The target was the TipAS antibiotic-recognition domain-containing protein from Actinomycetes.

Target sequence: MTDARAGVRPGSAAANELAERHRASVGAYFDCAHSMQVCLGRPFVTDPGYRAFYDGVAPGLAVWLRDVVDANARAHGVDPEAAVWE

Starting nanobody, numbered sequentially along the chain: QVQLQESGGGLVQAGGSLRLSCAASGRSVRNYPMGWFRQAPGKEREFVATVFPNPDKTVYADFVKGRFTLSRDNAKNMVYLQMNSLKPEDTAVYYCGAQLSLTGLDDPSGYNYWGQGTQVTVSS

Here is the predicted structure of the unmutated complex.
């Protein structure tokens, strides 16, 4: 099991780069600000379908993904607890 | 465990309109990208439109050119496709899909749940 827990921590450079690649892929469809990406990350842990899907891939992956998105937003000057969809 | 059921297809003359519905059950789909795809005989499943959630943002295939409007009613757990100015080349089975993988919105391989489809036939 290679996974998010094996050394790619939320807030690390590697994790921030993953978050930016995800934001860019959504950006192919609409402009995705960091605050919007935070809003997209909240259902990973609050929605039972997303939680079951990602935790089925690897234990703890849903929470890790939310944490990665939030930490990247902080690195770009966005408070995840105050983030709203622009 | 999401079940999707399309309805509203039928036979219509060119220039006419149809409204397709996708009823979701088993779980709320408000947090998932929901899309419409179509498949004509002998062709691969083709992207039509998808709504990205929270808030709803809609993406359309280029061939739509403003003729179709996708909307969502989360209270009823329903997704709709209003199809206007229909052409014979719009003839196909139309499928509703839901995505959990959050990959390409226009890629049918990224959709985890599908309905059985509803036939739309546009006569000249």
């Amino acid at each position: 099991m290679t996974d998010a827990r094996a050394g790619v921590r939320p807030g690390s450079a590697a994790a921030n780069e993953l978050a930016e690649r995800h934001r860019a892929s959504v950006g192919a469809y609409f402009d995705c600000a960091h605050s919007m990406q935070v809003c997209l990350g909240r259902p990973f842990v609050t929605d039972p379908g997303y939680r079951a899907f990602y935790d089925g891939v690897a234990p703890g992956l849903a929470v890790w993904l939310r944490d990665v998105v939030d930490a990247n937003a902080r690195a770009h000057g966005v408070d995840p607890e105050a983030a709203v969809w622009e | 465990q999401v079940q999707l059921q399309e309805s509203g297809g039928g036979l219509v003359q060119a220039g006419g309109s149809l409204r397709l519905s996708c009823a979701a059950s088993g779980r709320s789909v408000r947090n998932y990208p929901m899309g419409w795809f179509r498949q004509a005989p002998g062709k691969e499943r083709e992207f039509v439109a998808t709504v990205f959630p929270n808030p709803d943002k809609t993406v359309y295939a280029d061939f739509v050119k403003g003729r179709f409007t996708l909307s969502r009613d989360n209270a009823k757990n329903m997704v709709y496709l209003q199809m206007n100015s229909l052409k014979p080349e719009d003839t196909a089975v139309y499928y509703c899909g839901a995505q959990l993988s959050l990959t390409g919105l226009d890629d049918p391989s990224g959709y985890n749940y599908w309905g059985q489809g509803t036939q739309v036939t546009v006569s000249s």

All structures and outcomes here were computed predictions, and none was measured in an experiment.

The first candidate, carrying R27T and L105F, was predicted to lose affinity for the target. In the starting binder, Arg27 in CDR1 lay against target Gly49, while Leu105 in CDR3 met target Tyr29 through packing and a backbone hydrogen bond. The candidate could not be placed reliably on the target, so neither mutation could be traced to a particular lost contact. The starting design remained the incumbent.

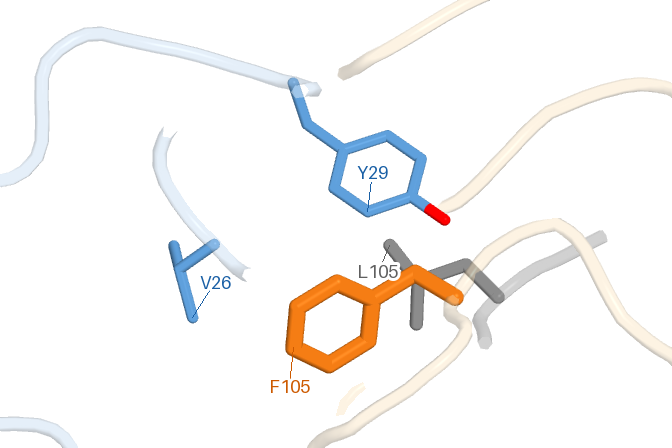
L105F near target Val26 and Tyr29, with the old side chain in gray, the new one in orange and target residues in blue. In every panel, a dashed line is a polar contact in that particular model; the text follows the consensus of the predictions, so the two can differ.

N54F and G104M together appeared favorable to predicted binding, and both were carried forward. In CDR2, Asn54 had only grazed target Trp85, whereas Phe54 packed against it, plausibly because an aromatic ring suits a broad indole surface. Met104 in CDR3 stayed as marginal to target Tyr29 as the glycine had been, and binder Leu102 gained contact with target Leu40. The paired result could not assign credit.

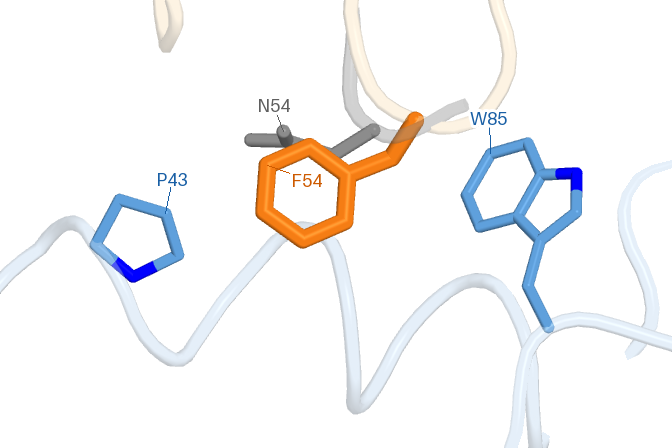
N54F beside target Pro43 and Trp85.

By the model's reckoning, the candidate with S101G, L102N and T103A was a stronger binder than the incumbent, which it replaced. In this stretch of CDR3, Ser101 had brushed target Tyr50 and Tyr54, and Gly101 now made a backbone hydrogen bond to that Tyr50. Asn102 kept the leucine's contact with target Leu40 and added a hydrogen bond to target His22. Ala103 gave up the threonine's faint contacts with target His22 and Ser25, while binder Arg27 reached target Pro48. Less bulk may have let the loop settle better.

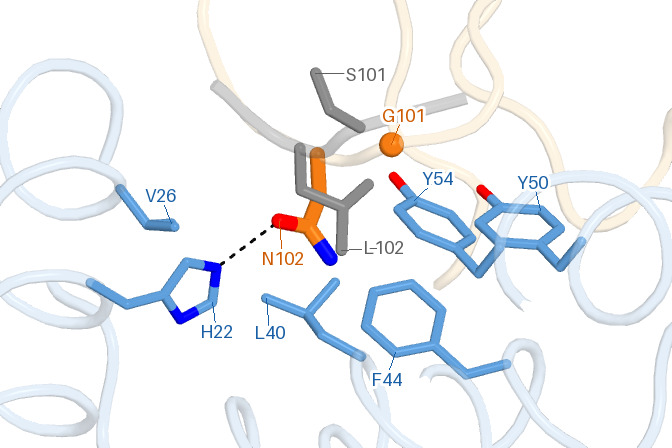
L102N and S101G among target His22, Leu40, Tyr50 and Tyr54.

Predicted binding after P55I and Q99G was much weaker, and neither mutation was kept. Ile55 in CDR2 still rested on target Trp85, and position 99 in CDR3 remained at the fringe of target Tyr50. Binder Phe52 gained target Tyr29, but Arg27, Tyr32 and Phe54 of the binder lost their packing against target Gly49, Asp47 and Trp85, respectively. Removing a proline and adding a glycine may have loosened the loops.

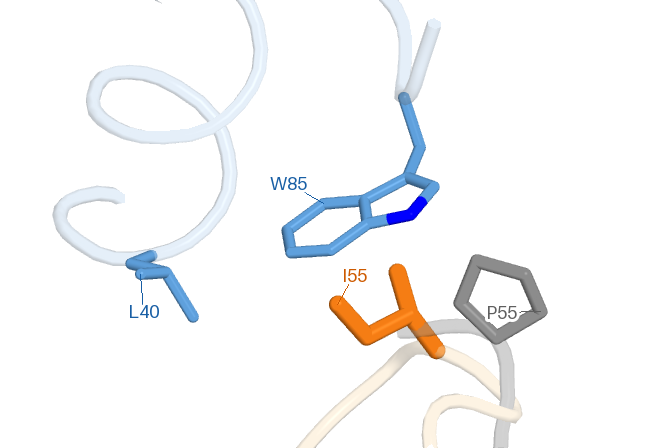
P55I beside target Leu40 and Trp85.

Bearing L100W and M104V, the binder was predicted to hold the target far less strongly, so the incumbent stood. Trp100 in CDR3 retained the leucine's packing against target Tyr50 and Phe53 and its backbone hydrogen bond to target Tyr54. It also reached target Gly49, while binder Arg27 lost both that residue and target Pro48, suggesting that the large ring crowded the arginine out. Val104, like the methionine, hardly met target Tyr29.

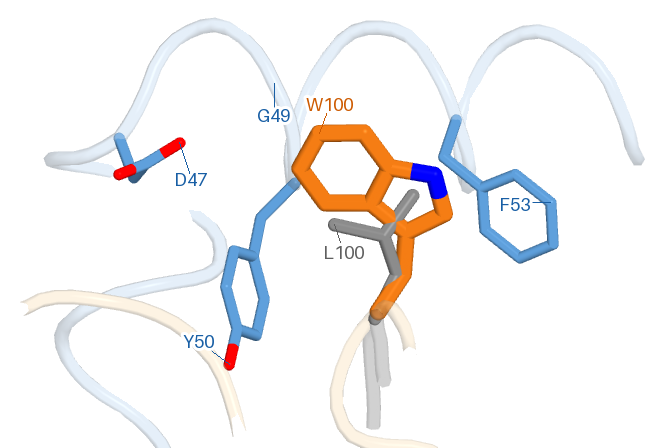
L100W among target Asp47, Gly49, Tyr50 and Phe53.

The candidate carrying P33I outperformed the incumbent in modelled binding and took its place. Pro33 in CDR1 had skimmed target Tyr50, and Ile33 added only a light touch on target Leu40. Elsewhere, binder Phe52 gained packing and Pro55 a backbone hydrogen bond with target Trp85, and binder Leu100 packed against target Tyr54. Binder Tyr32 lost target Asp47, and Arg27 lost target Pro48. The benefit was probably indirect, through a reseating of the loops.

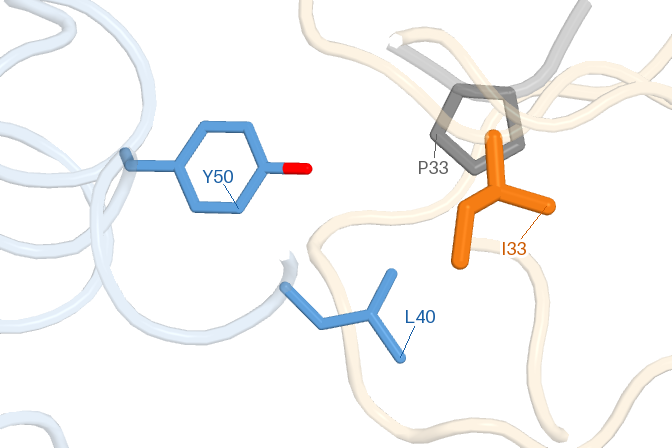
P33I near target Leu40 and Tyr50.

The N31K and F52T candidate was expected to lose a great deal of affinity and was dropped. Asn31 in CDR1 had packed against target Pro43 and Asp47, with hydrogen bonds to that aspartate and, through backbone, to target Tyr50. Phe52 in CDR2 had covered target Val26, Phe30, Leu40 and Trp85, a hydrophobic patch that threonine would likely struggle to span. No dependable complex emerged to show which mutation mattered more.

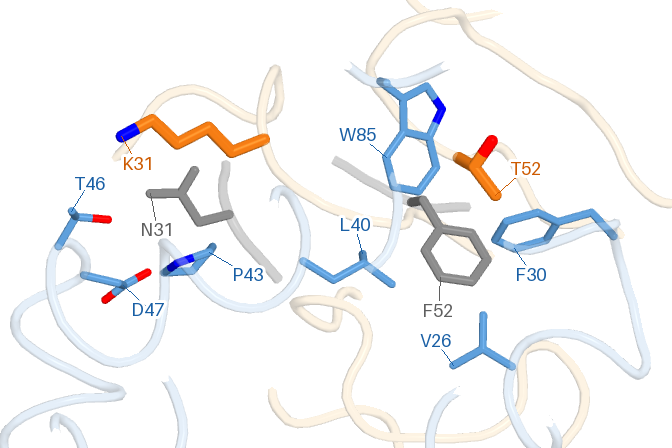
N31K and F52T with target Phe30, Leu40, Pro43, Asp47 and Trp85.

F54G, placed alone in the incumbent, seemed unfavorable to computed binding and was not kept. Binder Phe54 had by then nestled against target Cys39, Leu40, Pro43 and Trp85. Glycine made no lasting contact, and the backbone hydrogen bond between binder Pro55 and target Trp85 also disappeared. This isolated the value of the phenylalanine, which presumably lay in covering that nonpolar surface.

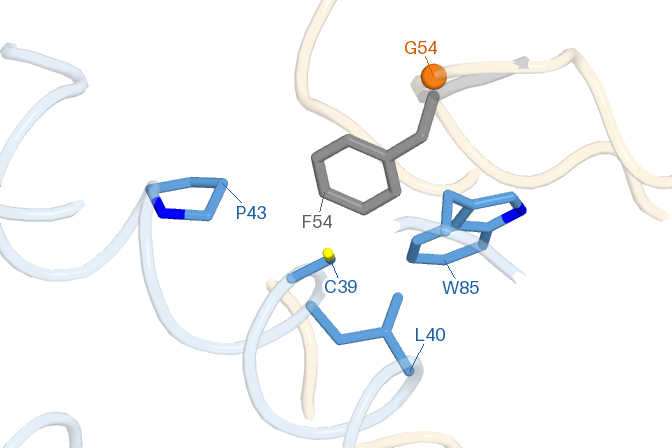
F54G facing target Cys39, Leu40, Pro43 and Trp85.

The model judged the R27L and Y113W candidate a far weaker binder than the incumbent, which stayed. Leu27 lost the arginine's contact with target Gly49, and Trp113 in CDR3 lost the tyrosine's slight contact with target Phe53. Binder Tyr32 regained target Asp47 and binder Pro53 reached target Leu40, but CDR2 gave up contacts with target Pro43 and Trp85. The added hydrophobic surface apparently found no partner.

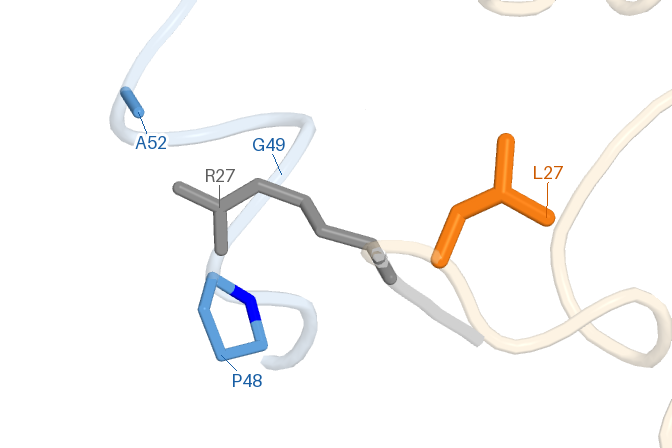
R27L near target Pro48, Gly49 and Ala52.

Computed binding after I33V was much weaker, so Ile33 stayed. Valine, shorter by one carbon, still skimmed target Tyr50 but no longer reached target Leu40. The contacts that had arrived with isoleucine vanished: binder Phe52 packing and the Pro55 hydrogen bond at target Trp85, and binder Leu100 packing at target Tyr54. Regained hydrogen bonds from binder Gly101 and Asn102 to target Tyr50 and His22 did not compensate. Since proline also fared worse, the full isoleucine side chain seemed to support the surrounding interface.

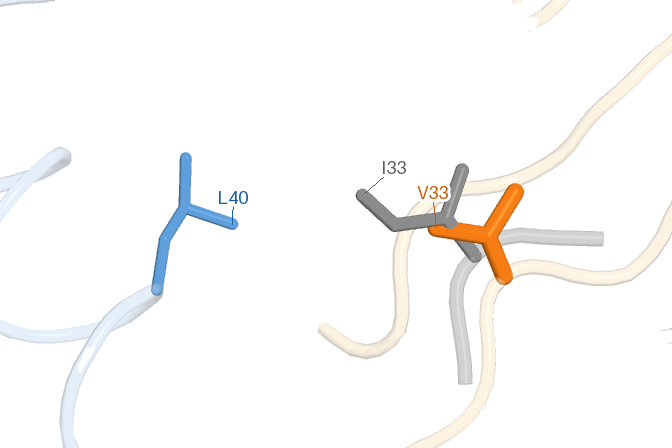
I33V beside target Leu40.

With P55I, V59I and D106G, the binder was modelled as binding far less strongly, and all three were discarded. Binder Pro55 had engaged target Trp85, Val59 in CDR2 had lain against target Tyr29 and Phe30, and Asp106 in CDR3 had packed against and hydrogen-bonded to that Tyr29. Glycine offers no polar side chain to a tyrosine, but the candidate's placement was too uncertain for contacts to explain the loss.

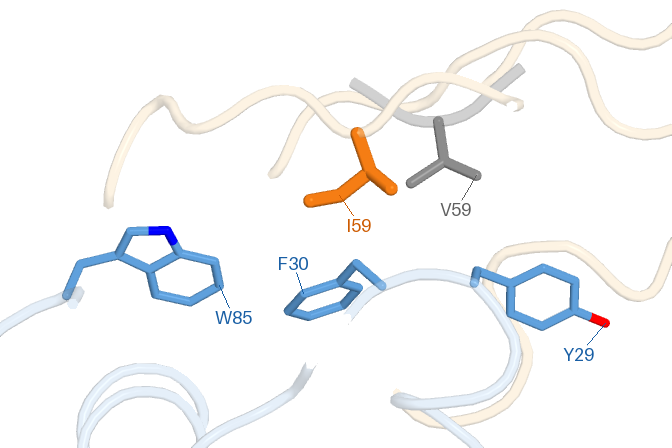
V59I with target Tyr29, Phe30 and Trp85.

The binder carrying R27S and F54V underperformed the incumbent in predicted binding and was set aside. Ser27 did not hold target Gly49, and Val54 reduced the phenylalanine's broad contact to a graze of target Trp85. Binder Phe52 and Pro55 also lost interactions with that tryptophan, and binder Ala103 left target Val26. Valine, though hydrophobic, was probably too short for the patch.

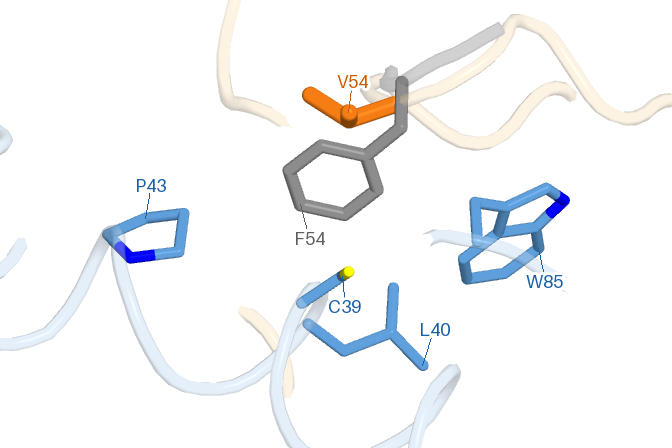
F54V among target Cys39, Leu40, Pro43 and Trp85.

The candidate pairing F54V with L105E was predicted to lose affinity sharply, leaving the incumbent unchanged. Besides removing the CDR2 ring, it put a charge where binder Leu105 had rested on target Tyr29. Burying a carboxylate there could be costly, although without a trustworthy bound arrangement this remained an inference.

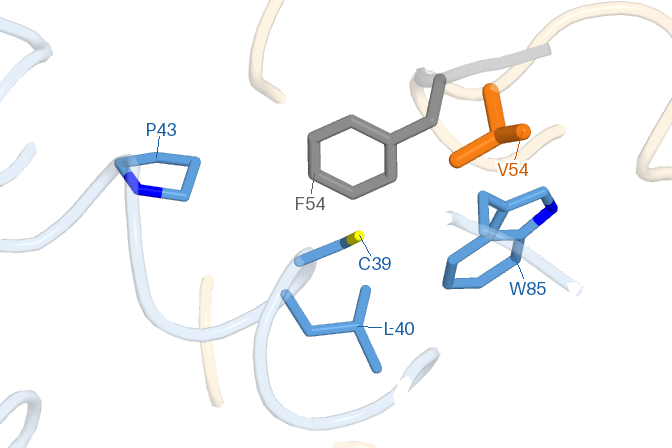
F54V laid onto the earlier design's pose, with target Cys39, Leu40, Pro43 and Trp85.

R27F and V59L seemed highly unfavorable to modelled binding and were not adopted. Phe27 lost the contact with target Gly49, while Leu59 kept target Tyr29 but lost target Phe30, perhaps because its branching fitted the two rings less well than valine's. Binder Tyr32 and Leu105 gained hydrogen bonds to target Asp47 and Tyr29, respectively, and binder Pro55 lost its bond to target Trp85.

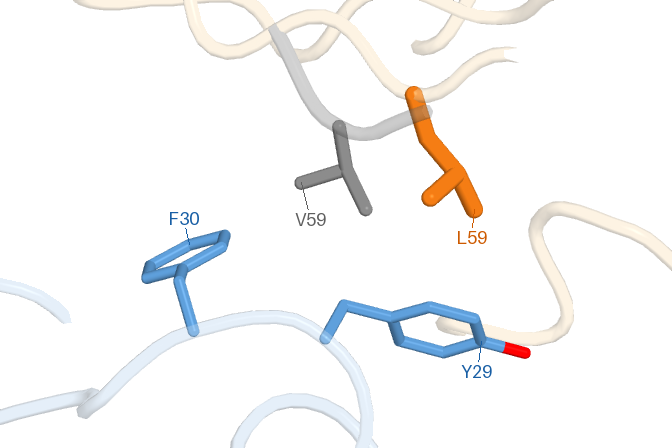
V59L beside target Tyr29 and Phe30.

By the model's estimate, N102S with N112T made a stronger binder, which became the incumbent. Binder Asn102 was by then only brushing target His22, and serine did the same. Thr112 in CDR3 packed against target Phe53, which the asparagine had scarcely reached, possibly helped by threonine's methyl group. The gain came despite lost contacts from binder Phe54, Pro55 and Ala103 to target Pro43, Trp85 and Val26, and neither mutation was tested alone.

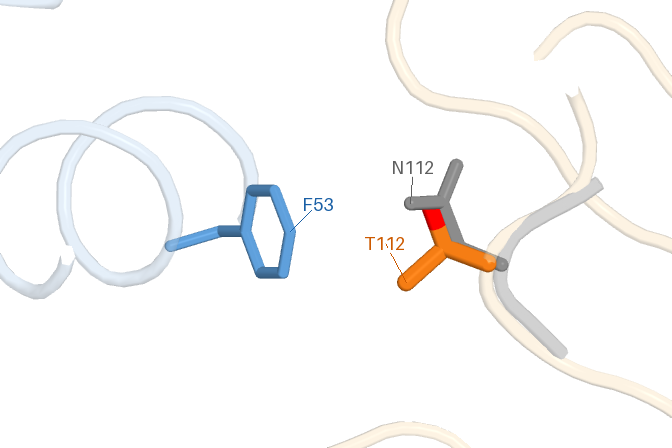
N112T beside target Phe53.

Predicted binding after S102H was weaker, and the serine was retained. Where binder Ser102 had made little contact, histidine hydrogen-bonded to target His22 and packed against target His22, Leu40 and Phe44. Despite some further gains nearby, binder Phe47 in the framework and Lys57 and Val59 in CDR2 lost target Tyr29, Trp85 and Phe30, respectively. Filling this space may have shifted the binder away from its aromatic partners.

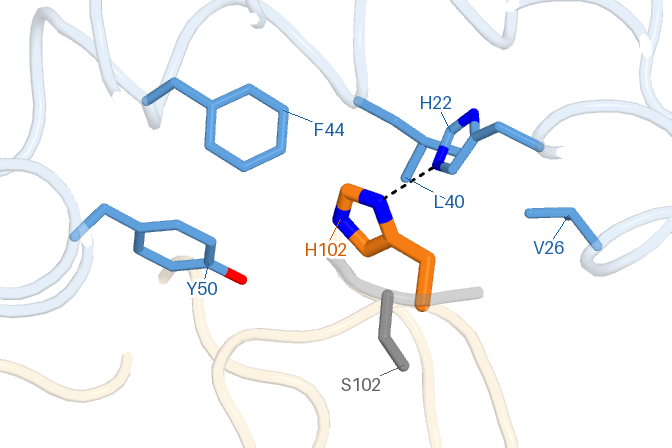
S102H among target His22, Val26, Leu40, Phe44 and Tyr50.

Bearing A103P, the binder was expected to bind less strongly, so the alanine stayed. Pro103 kept the contact with target His22 and added target Ser25. However, binder Gly101 lost its backbone hydrogen bond to that histidine, and binder Phe47 and Phe52 came away from target Tyr29 and Val26. Proline's constrained backbone may have distorted CDR3.

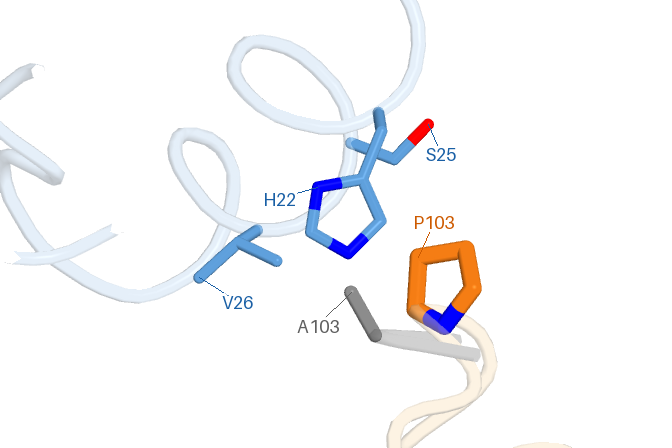
A103P near target His22, Ser25 and Val26.

The best design overall carried P33I, N54F, S101G, L102S, T103A, G104M and N112T. It was predicted to bind far better than the starting nanobody, with a confidently modelled interface.

Final sequence: QVQLQESGGGLVQAGGSLRLSCAASGRSVRNYIMGWFRQAPGKEREFVATVFPFPDKTVYADFVKGRFTLSRDNAKNMVYLQMNSLKPEDTAVYYCGAQLGSAMLDDPSGYTYWGQGTQVTVSS

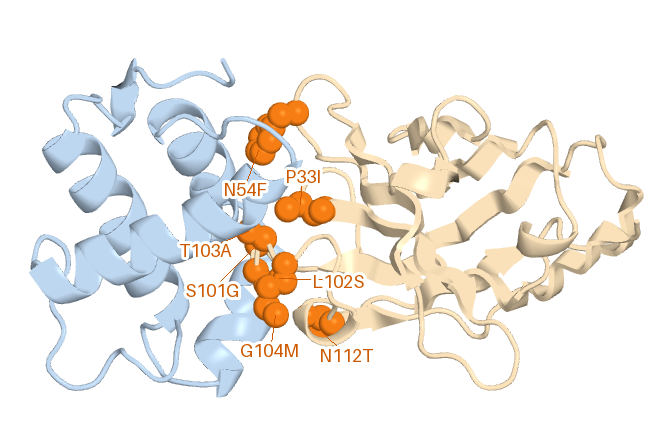
The whole final complex, with the target in pale blue, the binder in pale orange and side chains that differ from the start as orange spheres.

The predictions favored a binder that covered the target's aromatic and nonpolar surfaces. In CDR2, that meant aromatic Phe52 and Phe54 against target Leu40 and Trp85, Pro55 and Lys57 alongside, and compact Val59 at target Tyr29 and Phe30. In CDR3, it meant aliphatic Leu100 against target Tyr50, Phe53 and Tyr54, Thr112 at that Phe53, and nonpolar Leu105 with hydrogen-bonding Asp106 at target Tyr29. Small residues at binder positions 101 to 103 suited the surface near target His22. In CDR1, the predictions favored isoleucine at 33, polar Asn31 at target Asp47, and Arg27 at target Gly49, although the latter two were only ever replaced alongside other mutations.

They disfavored shrinking binder positions 33 or 54, histidine at 102 and proline at 103. Less certainly, because the mutations came in combination, they also disfavored replacing Pro55, enlarging Leu100 or putting a charge at 105. Extra local contacts were no guarantee of stronger predicted binding when packing elsewhere gave way.